A minibinder for a bacterial DUF5615 domain-containing protein

The surface this binder covers is a strand near the C-terminus of a bacterial DUF5615 domain-containing protein, together with the helices and loops on either side. The binder is a 76-residue minibinder.

Target sequence: MQLLFDHNLSHCLMKTLADTYPSSNHLYLMKLDQVSDNIVWEIAKKQNYIIVTKDSDFNELLMIRGFPPKVIWIRSGNCSTKTIETLLRKNYEVIRSFAKDKSIGLLALC

Starting binder sequence: QRIGELELSPLDVDADGTPPVFLNFGNPRRRIEFTILDADGETITVTIENARLLDFDVERDADGRVTVRVRYELLQ

Backbone model:
């Protein structure tokens, strides 16, 4: 499974999570941080990414278009990058099962 | 057209965040299912048959309790 981190998440997460999520990427590093959510959605679909975001904008695309791509929605409020790293590590097995489940498109992590 | 609303609140979570909330509304869009994993590792699953999702929110309050709200349209 591959995670795609939205621009409002630190791109350092790829390095700190490389042992757990080695195939992950970040919109800033892909030069996609200034493009529309529609373009990001289609790239994530085509390249088999799971979008990780703090925004609700991808949830609306998910409701209208369905998955793929799947979305992990971080609902932790004003959390540090370390808190997000810990949350993603703690939930690795849940996220792995989510990625493989053909019937589930959204995972909300609080 | 019949519009429904469901709220599960409060839901207790551990201090580290989570439970995960899983929503199934992509394929097929005639059934809404969401599952919450509580602090004891037990799952709570809610299913609304023959329904299309209109809106949802997941929110954690200052006490660490999780609220899931779902608005839906019942289909024929």
């Amino acid at each position: 499974m591959q995670l795609l981190f939205d621009h409002n998440l630190s791109h350092c997460l790829m390095k700190t999570l490389a042992d757990t999520y080695p195939s992950s990427n970040h919109l800033y590093l892909m030069k996609l941080d200034q493009v529309s959510d529609n373009i990001v959605w289609e790239i994530a679909k085509k390249q088999n990414y799971i979008i990780v975001t703090k925004d609700s904008d991808f949830n609306e695309l998910l409701m209208i278009r369905g998955f793929p791509p799947k979305v992990i929605w971080i609902r932790s409020g004003n959390c540090s990058t370390k808190t997000i790293e810990t949350l993603l590590r703690k939930n690795y097995e849940v996220i792995r099962s989510f990625a493989k489940d053909k019937s589930i498109g959204l995972l909300a992590l609080c | 057209q019949r519009i429904g609303e469901l709220e599960l609140s409060p839901l207790d979570v551990d201090a580290d965040g989570t439970p995960p909330v899983f929503l199934n509304f992509g394929n097929p869009r005639r059934r809404i299912e969401f599952t919450i994993l509580d602090a004891d590792g037990e799952t709570i699953t809610v299913t609304i048959e023959n329904a299309r999702l209109l809106d949802f929110d997941v929110e954690r309050d200052a006490d660490g309790r999780v609220t899931v709200r779902v608005r839906y349209e019942l289909l024929q």

Every structure here is modeled, and every statement about binding is a prediction drawn from those models rather than a measurement.

At the start, the binder's second strand pairs with the target's strand through backbone hydrogen bonds to L106 and A108. Its fifth strand lies across target M63, W73 and R75 and reaches the terminal C110. Each step mutates the best binder so far, called the parent sequence.

The first step combines V21H and L37F. Binder V21, in the second strand, pairs its backbone with target A108, while binder L37, in the third, has no steady target contact. Binding-wise, the variant is predicted to be greatly impaired. It has no reliable bound pose. Histidine may fit the paired strand poorly, or phenylalanine may disturb the binder's fold, and this step cannot separate the two. Neither is kept.

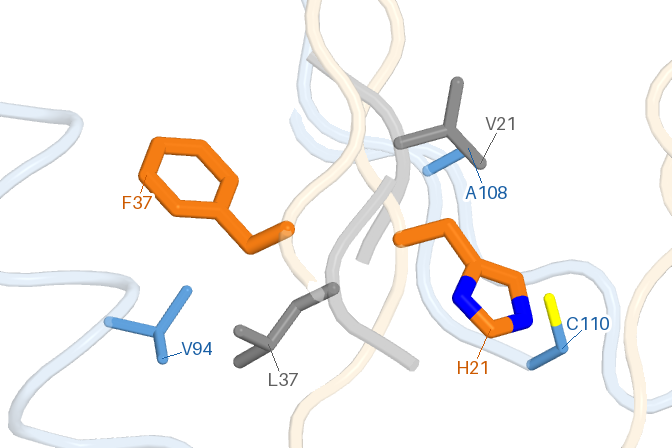
V21H and L37F, with old side chains in gray, new ones in orange, and target V94, A108 and C110 in blue. In every panel, a dashed line is a polar contact in that particular model; the text follows the consensus of the predictions, so the two can differ.

F25Q changes a binder loop residue that rests against target L106. Predicted binding of the target deteriorates after this mutation, and the model cannot place the binder with confidence. A polar amide is probably a poor substitute for a ring lying against leucine. The parent sequence keeps F25.

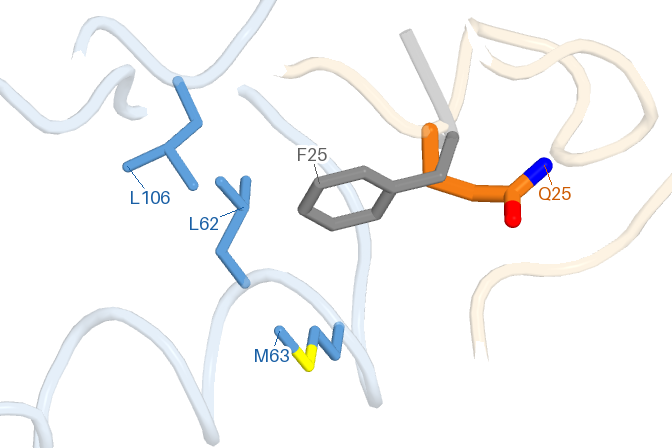
F25Q, shown with target L62, M63 and L106.

Next come L23K and F25L. Both original side chains touch target L106, and binder L23, in the second strand, also hydrogen bonds to its backbone. The computed verdict is a large loss. No convincing pose emerges. Placing a charge against a nonpolar surface is a plausible cause, though removing the ring could also contribute. Both mutations are dropped.

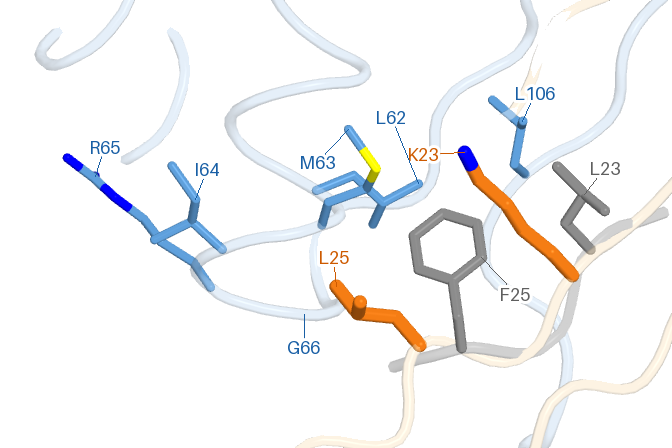
L23K and F25L, laid onto the earlier design's pose, with target L62, M63, I64, R65, G66 and L106.

P19V and P20F replace two prolines early in the second strand, the first grazing target C110 and the second touching target V94. The pair is worth a look, because it greatly improves predicted binding. Binder V19 now pairs its backbone with target C110, and F20 lies against target N91, V94, L107 and L109. Binder T18 also reaches target L87, although F56 loses touch with target N59, M63 and W73. Proline lacks a backbone NH and suits a regular strand poorly, so the gain probably reflects longer strand pairing, fuller packing, or both. The double mutant becomes the parent sequence.

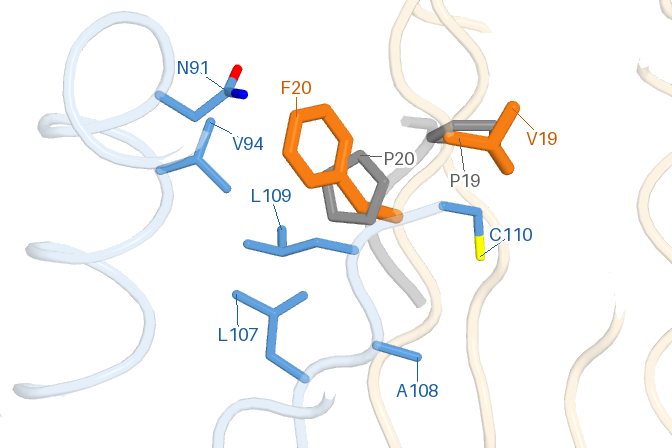
P19V and P20F, shown with target N91, V94, L107, A108, L109 and C110.

L53I alters a fifth-strand residue that leans on target M63. Given L53I, the model expects improved binding. Isoleucine keeps that contact, while binder F56 returns to M63, R29 gains a hydrogen bond to the same methionine's backbone, and F25 meets target G66. Side chains branched at the beta carbon favor strands, which may help this region settle against the target. The mutation joins the parent sequence.

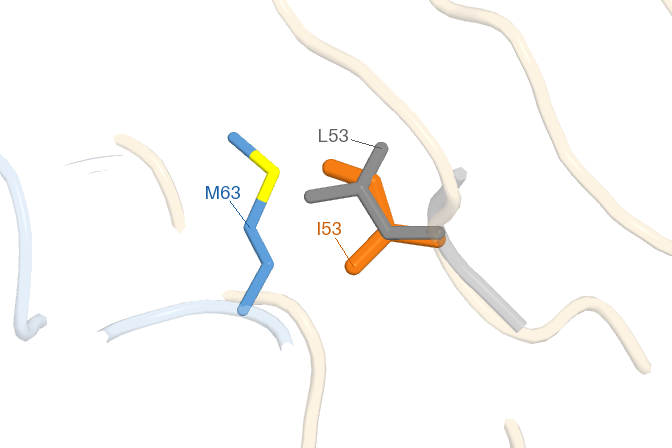
L53I, shown with target M63.

F22I and F25M replace two rings. Binder F22, in the second strand, sits among target V94, F98, I104 and L107, and F25 now lies against target L62 and G66. In terms of binding, the variant is predicted to be impaired. Binder I22 retains only target I104, whereas M25 touches target L62, F67 and G105 and bonds to the backbone of target S103. The thinner packing at position 22 may outweigh the loop's new contacts, but neither mutation is tested alone. The parent sequence stands.

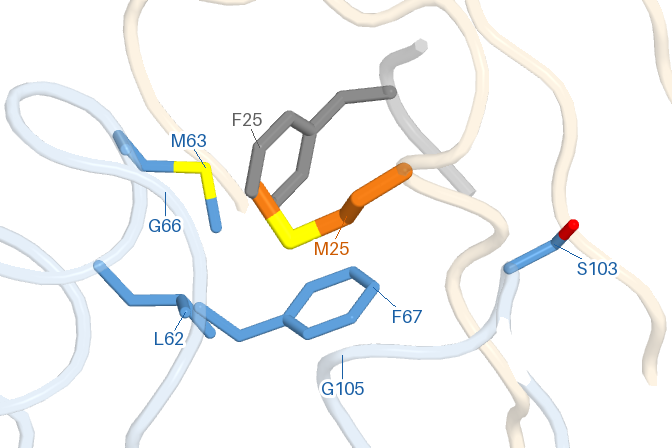
F25M, shown with target L62, M63, G66, F67, S103 and G105.

V13R falls in a binder loop, at a position with no lasting target contact. After this mutation, modeled binding deteriorates. Arginine finds no steady partner either, and binder F25 loses target G66. The contacts do not really explain the result, and V13 stays.

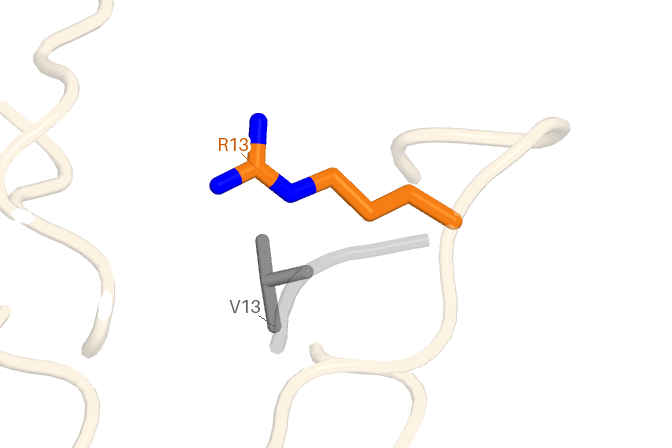
V13R, with the old binder laid onto the new pose and no target residue close enough to draw.

F20E puts a carboxylate where the binder's ring meets target N91, V94, L107 and L109. The predicted verdict is a loss. Glutamate touches only V94 and L107 of these, and binder F22 loses target F98, though some contacts appear elsewhere. A charged group probably pays to shed water in this largely nonpolar site while filling less of it. F20 is retained.

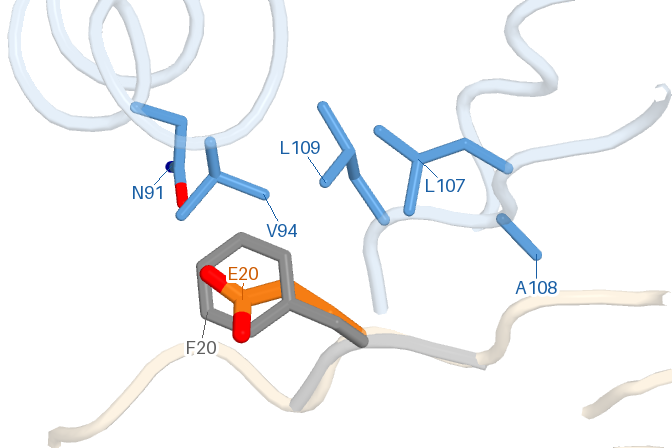
F20E, shown with target N91, V94, L107, A108 and L109.

N24E and E33T come together. Binder N24, in the second strand, touches target S103, and binder E33, in the third, has no regular target partner. This step merits a look, because it leaves predicted binding about where it was. E24 still touches target S103, T33 remains uninvolved, and added contacts from binder L23 and F25 bring no clear benefit. Both positions seem tolerant, unless the effects cancel. Neither mutation is carried forward.

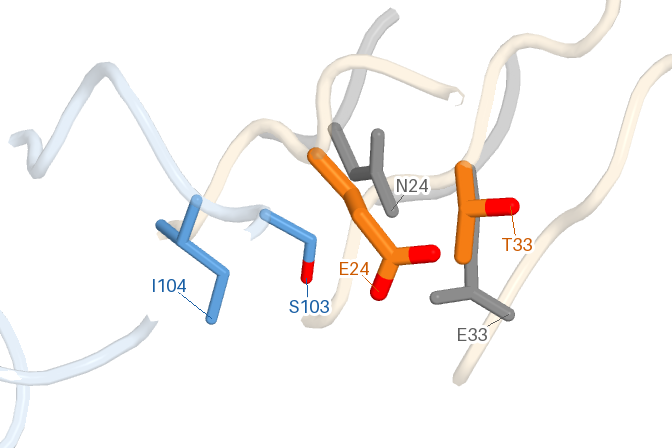
N24E and E33T, shown with target S103 and I104.

R29E reverses the charge of a binder loop residue that hydrogen bonds to the backbone of target M63 and I64. With R29E, binding is expected to diminish. Glutamate makes no steady contact, and binder F25 loses target G66. Target M63 and I64 lie near the end of a helix, where exposed carbonyl oxygens would plausibly welcome a positive group and repel a negative one. The parent sequence keeps arginine.

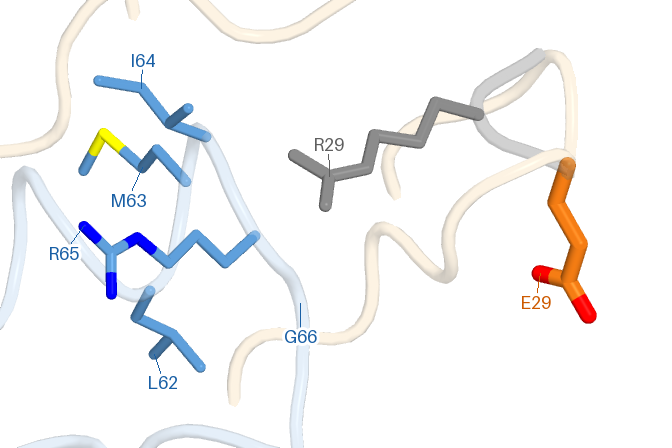
R29E, shown with target L62, M63, I64, R65 and G66.

F20V and F56L shrink a side chain on each contacting strand. Binder F20 covers target N91, V94, L107 and L109, while F56 touches target M63 and L106. Binding-wise, the modeled variant is severely impaired. V20 reaches only target L107, and L56 keeps target M63 but trades L106 for W73. Valine probably leaves much of the ring's site empty, although the leucine may share the blame. Both are discarded.

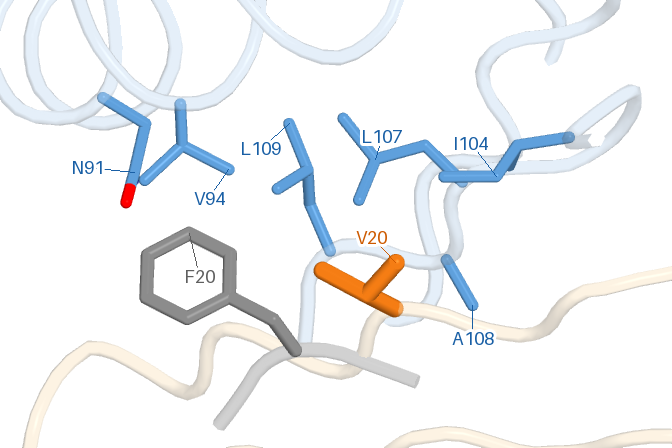
F20V, shown with target N91, V94, I104, L107, A108 and L109.

S9T adds a methyl group to a binder loop residue without a steady target contact. Predicted binding after S9T remains comparable. Threonine does not engage the target either, as seems reasonable for a small change outside the interface. The parent sequence is unchanged.

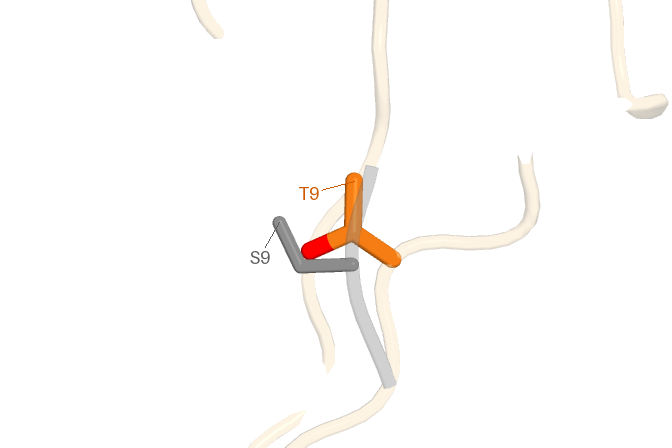
S9T, with no target residue near enough to be drawn.

L23W enlarges a binder residue that pairs with the backbone of target G105 and L106 and rests on the latter. The model's verdict is neutral. Tryptophan preserves all of these interactions, while contacts elsewhere are both gained and lost. The position probably needs strand pairing and some nonpolar cover, with little use for extra bulk. L23 stays.

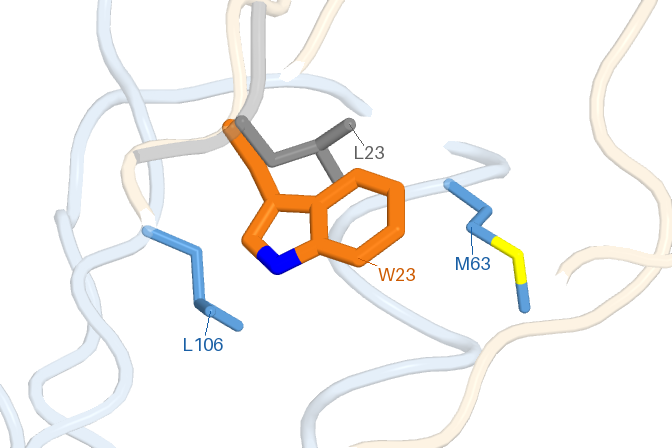
L23W, shown with target M63 and L106.

R29K returns to the binder arginine that bonds to the backbone of target M63 and I64. The mutation is worth a look, because it hardly moves predicted binding. Lysine holds no steady target contact, so those hydrogen bonds appear dispensable, perhaps offset by new contacts from binder L23 and F25. Set beside R29E, this suggests that charge matters more than exact bonding. The mutation is not adopted.

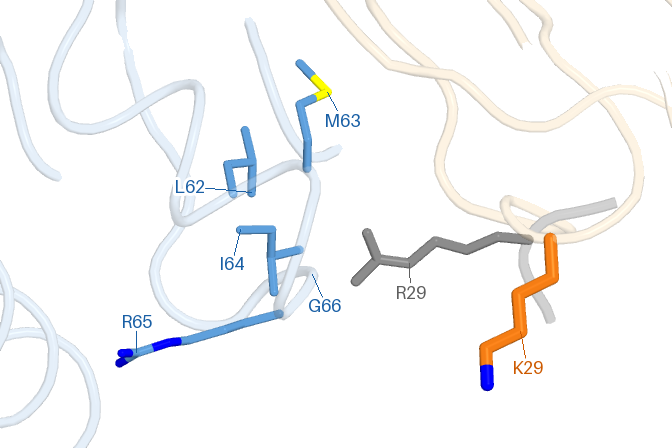
R29K, shown with target L62, M63, I64, R65 and G66.

R29M and F56L replace that same backbone-bonding arginine and the binder ring lying on target M63 and L106. Given this pair, the model expects diminished binding. M29 rests against target R65 without the hydrogen bonds, and L56 touches only target W73. Losing the positive charge would fit the other results at position 29, but F56L appears in both this and an earlier losing pair, so the cause stays open. Neither is kept.

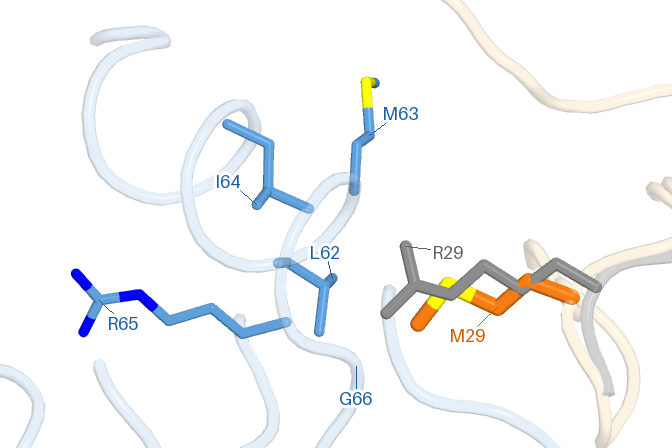
R29M, shown with target L62, M63, I64, R65 and G66.

F20Y adds a hydroxyl to the binder ring that sits among target N91, V94, L107 and L109. As for binding, the variant is predicted to be impaired. Tyrosine keeps these neighbors and even hydrogen bonds to N91, while binder T18 loses target L87. The new bond may not repay the cost of stripping water from the hydroxyl or making room for it. Phenylalanine remains.

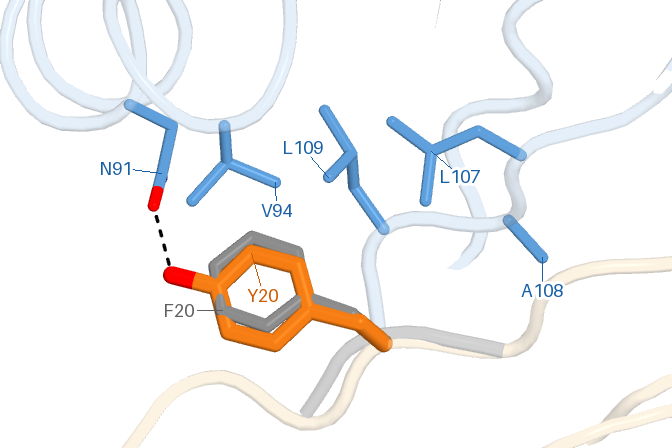
F20Y, shown with target N91, V94, L107, A108 and L109.

V58I lengthens a fifth-strand residue that touches target W73, A108 and C110 and makes a backbone hydrogen bond to target R75. Computed binding deteriorates after the mutation. Isoleucine keeps all but C110, which binder V66 now touches. Binder F56 gains target N59 and W73, and F25 loses target G66. The site is probably snug enough that one extra carbon shifts the surrounding packing. V58 is retained.

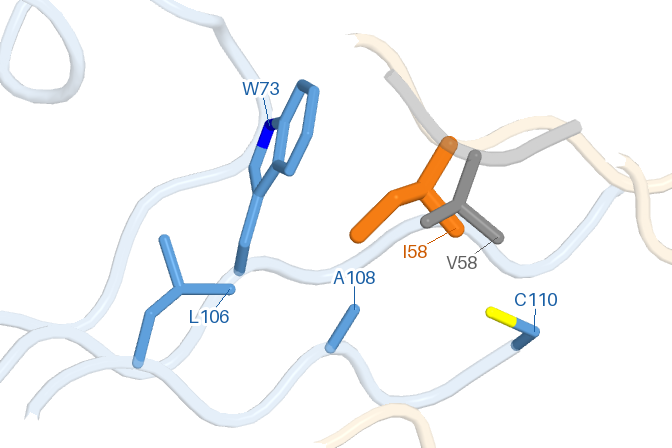
V58I, shown with target W73, L106, A108 and C110.

The best design overall carries P19V, P20F and L53I. It is predicted to bind far better than the starting binder, and its interface is modeled with confidence.

Final binder sequence: QRIGELELSPLDVDADGTVFVFLNFGNPRRRIEFTILDADGETITVTIENARILDFDVERDADGRVTVRVRYELLQ

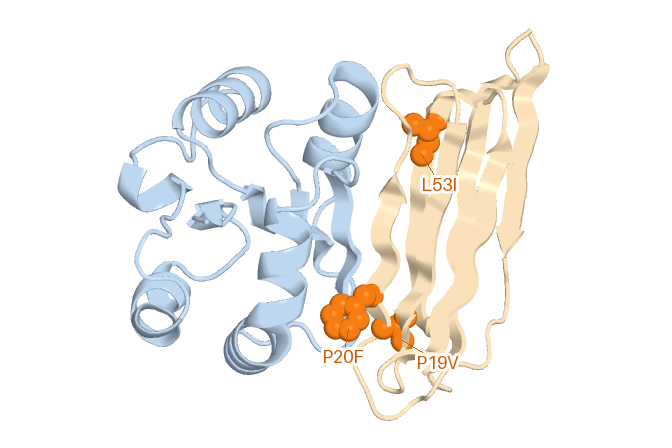
The whole final complex, with the target in pale blue, the binder in pale orange, and side chains that differ from the start as orange spheres.

The predictions favor a binder whose strand pairs with the target from G105 to C110, using the backbone of binder positions 19, 21 and 23, without the proline pair at 19 and 20. Between these, they favor phenylalanine at binder positions 20 and 22, covering the nonpolar patch around target V94 and L107. The evidence is firmest at 20, where glutamate and even tyrosine fare worse on their own. Binder position 23 accepts leucine or tryptophan.

Around target L62 to G66, the models prefer a binder with phenylalanine at 25, a positive side chain at 29 and isoleucine at 53. Valine suits binder position 58 better than the larger isoleucine. Binder F56 is changed only alongside other mutations, and the salt bridge from D57 to target R75 and the hydrogen bond from R60 to target C110 are never tested, so their importance is less certain. The predictions argue against negative charge at binder positions 20 and 29, a polar amide at 25 and, more tentatively, histidine at 21, lysine at 23 or smaller side chains in place of the interface rings.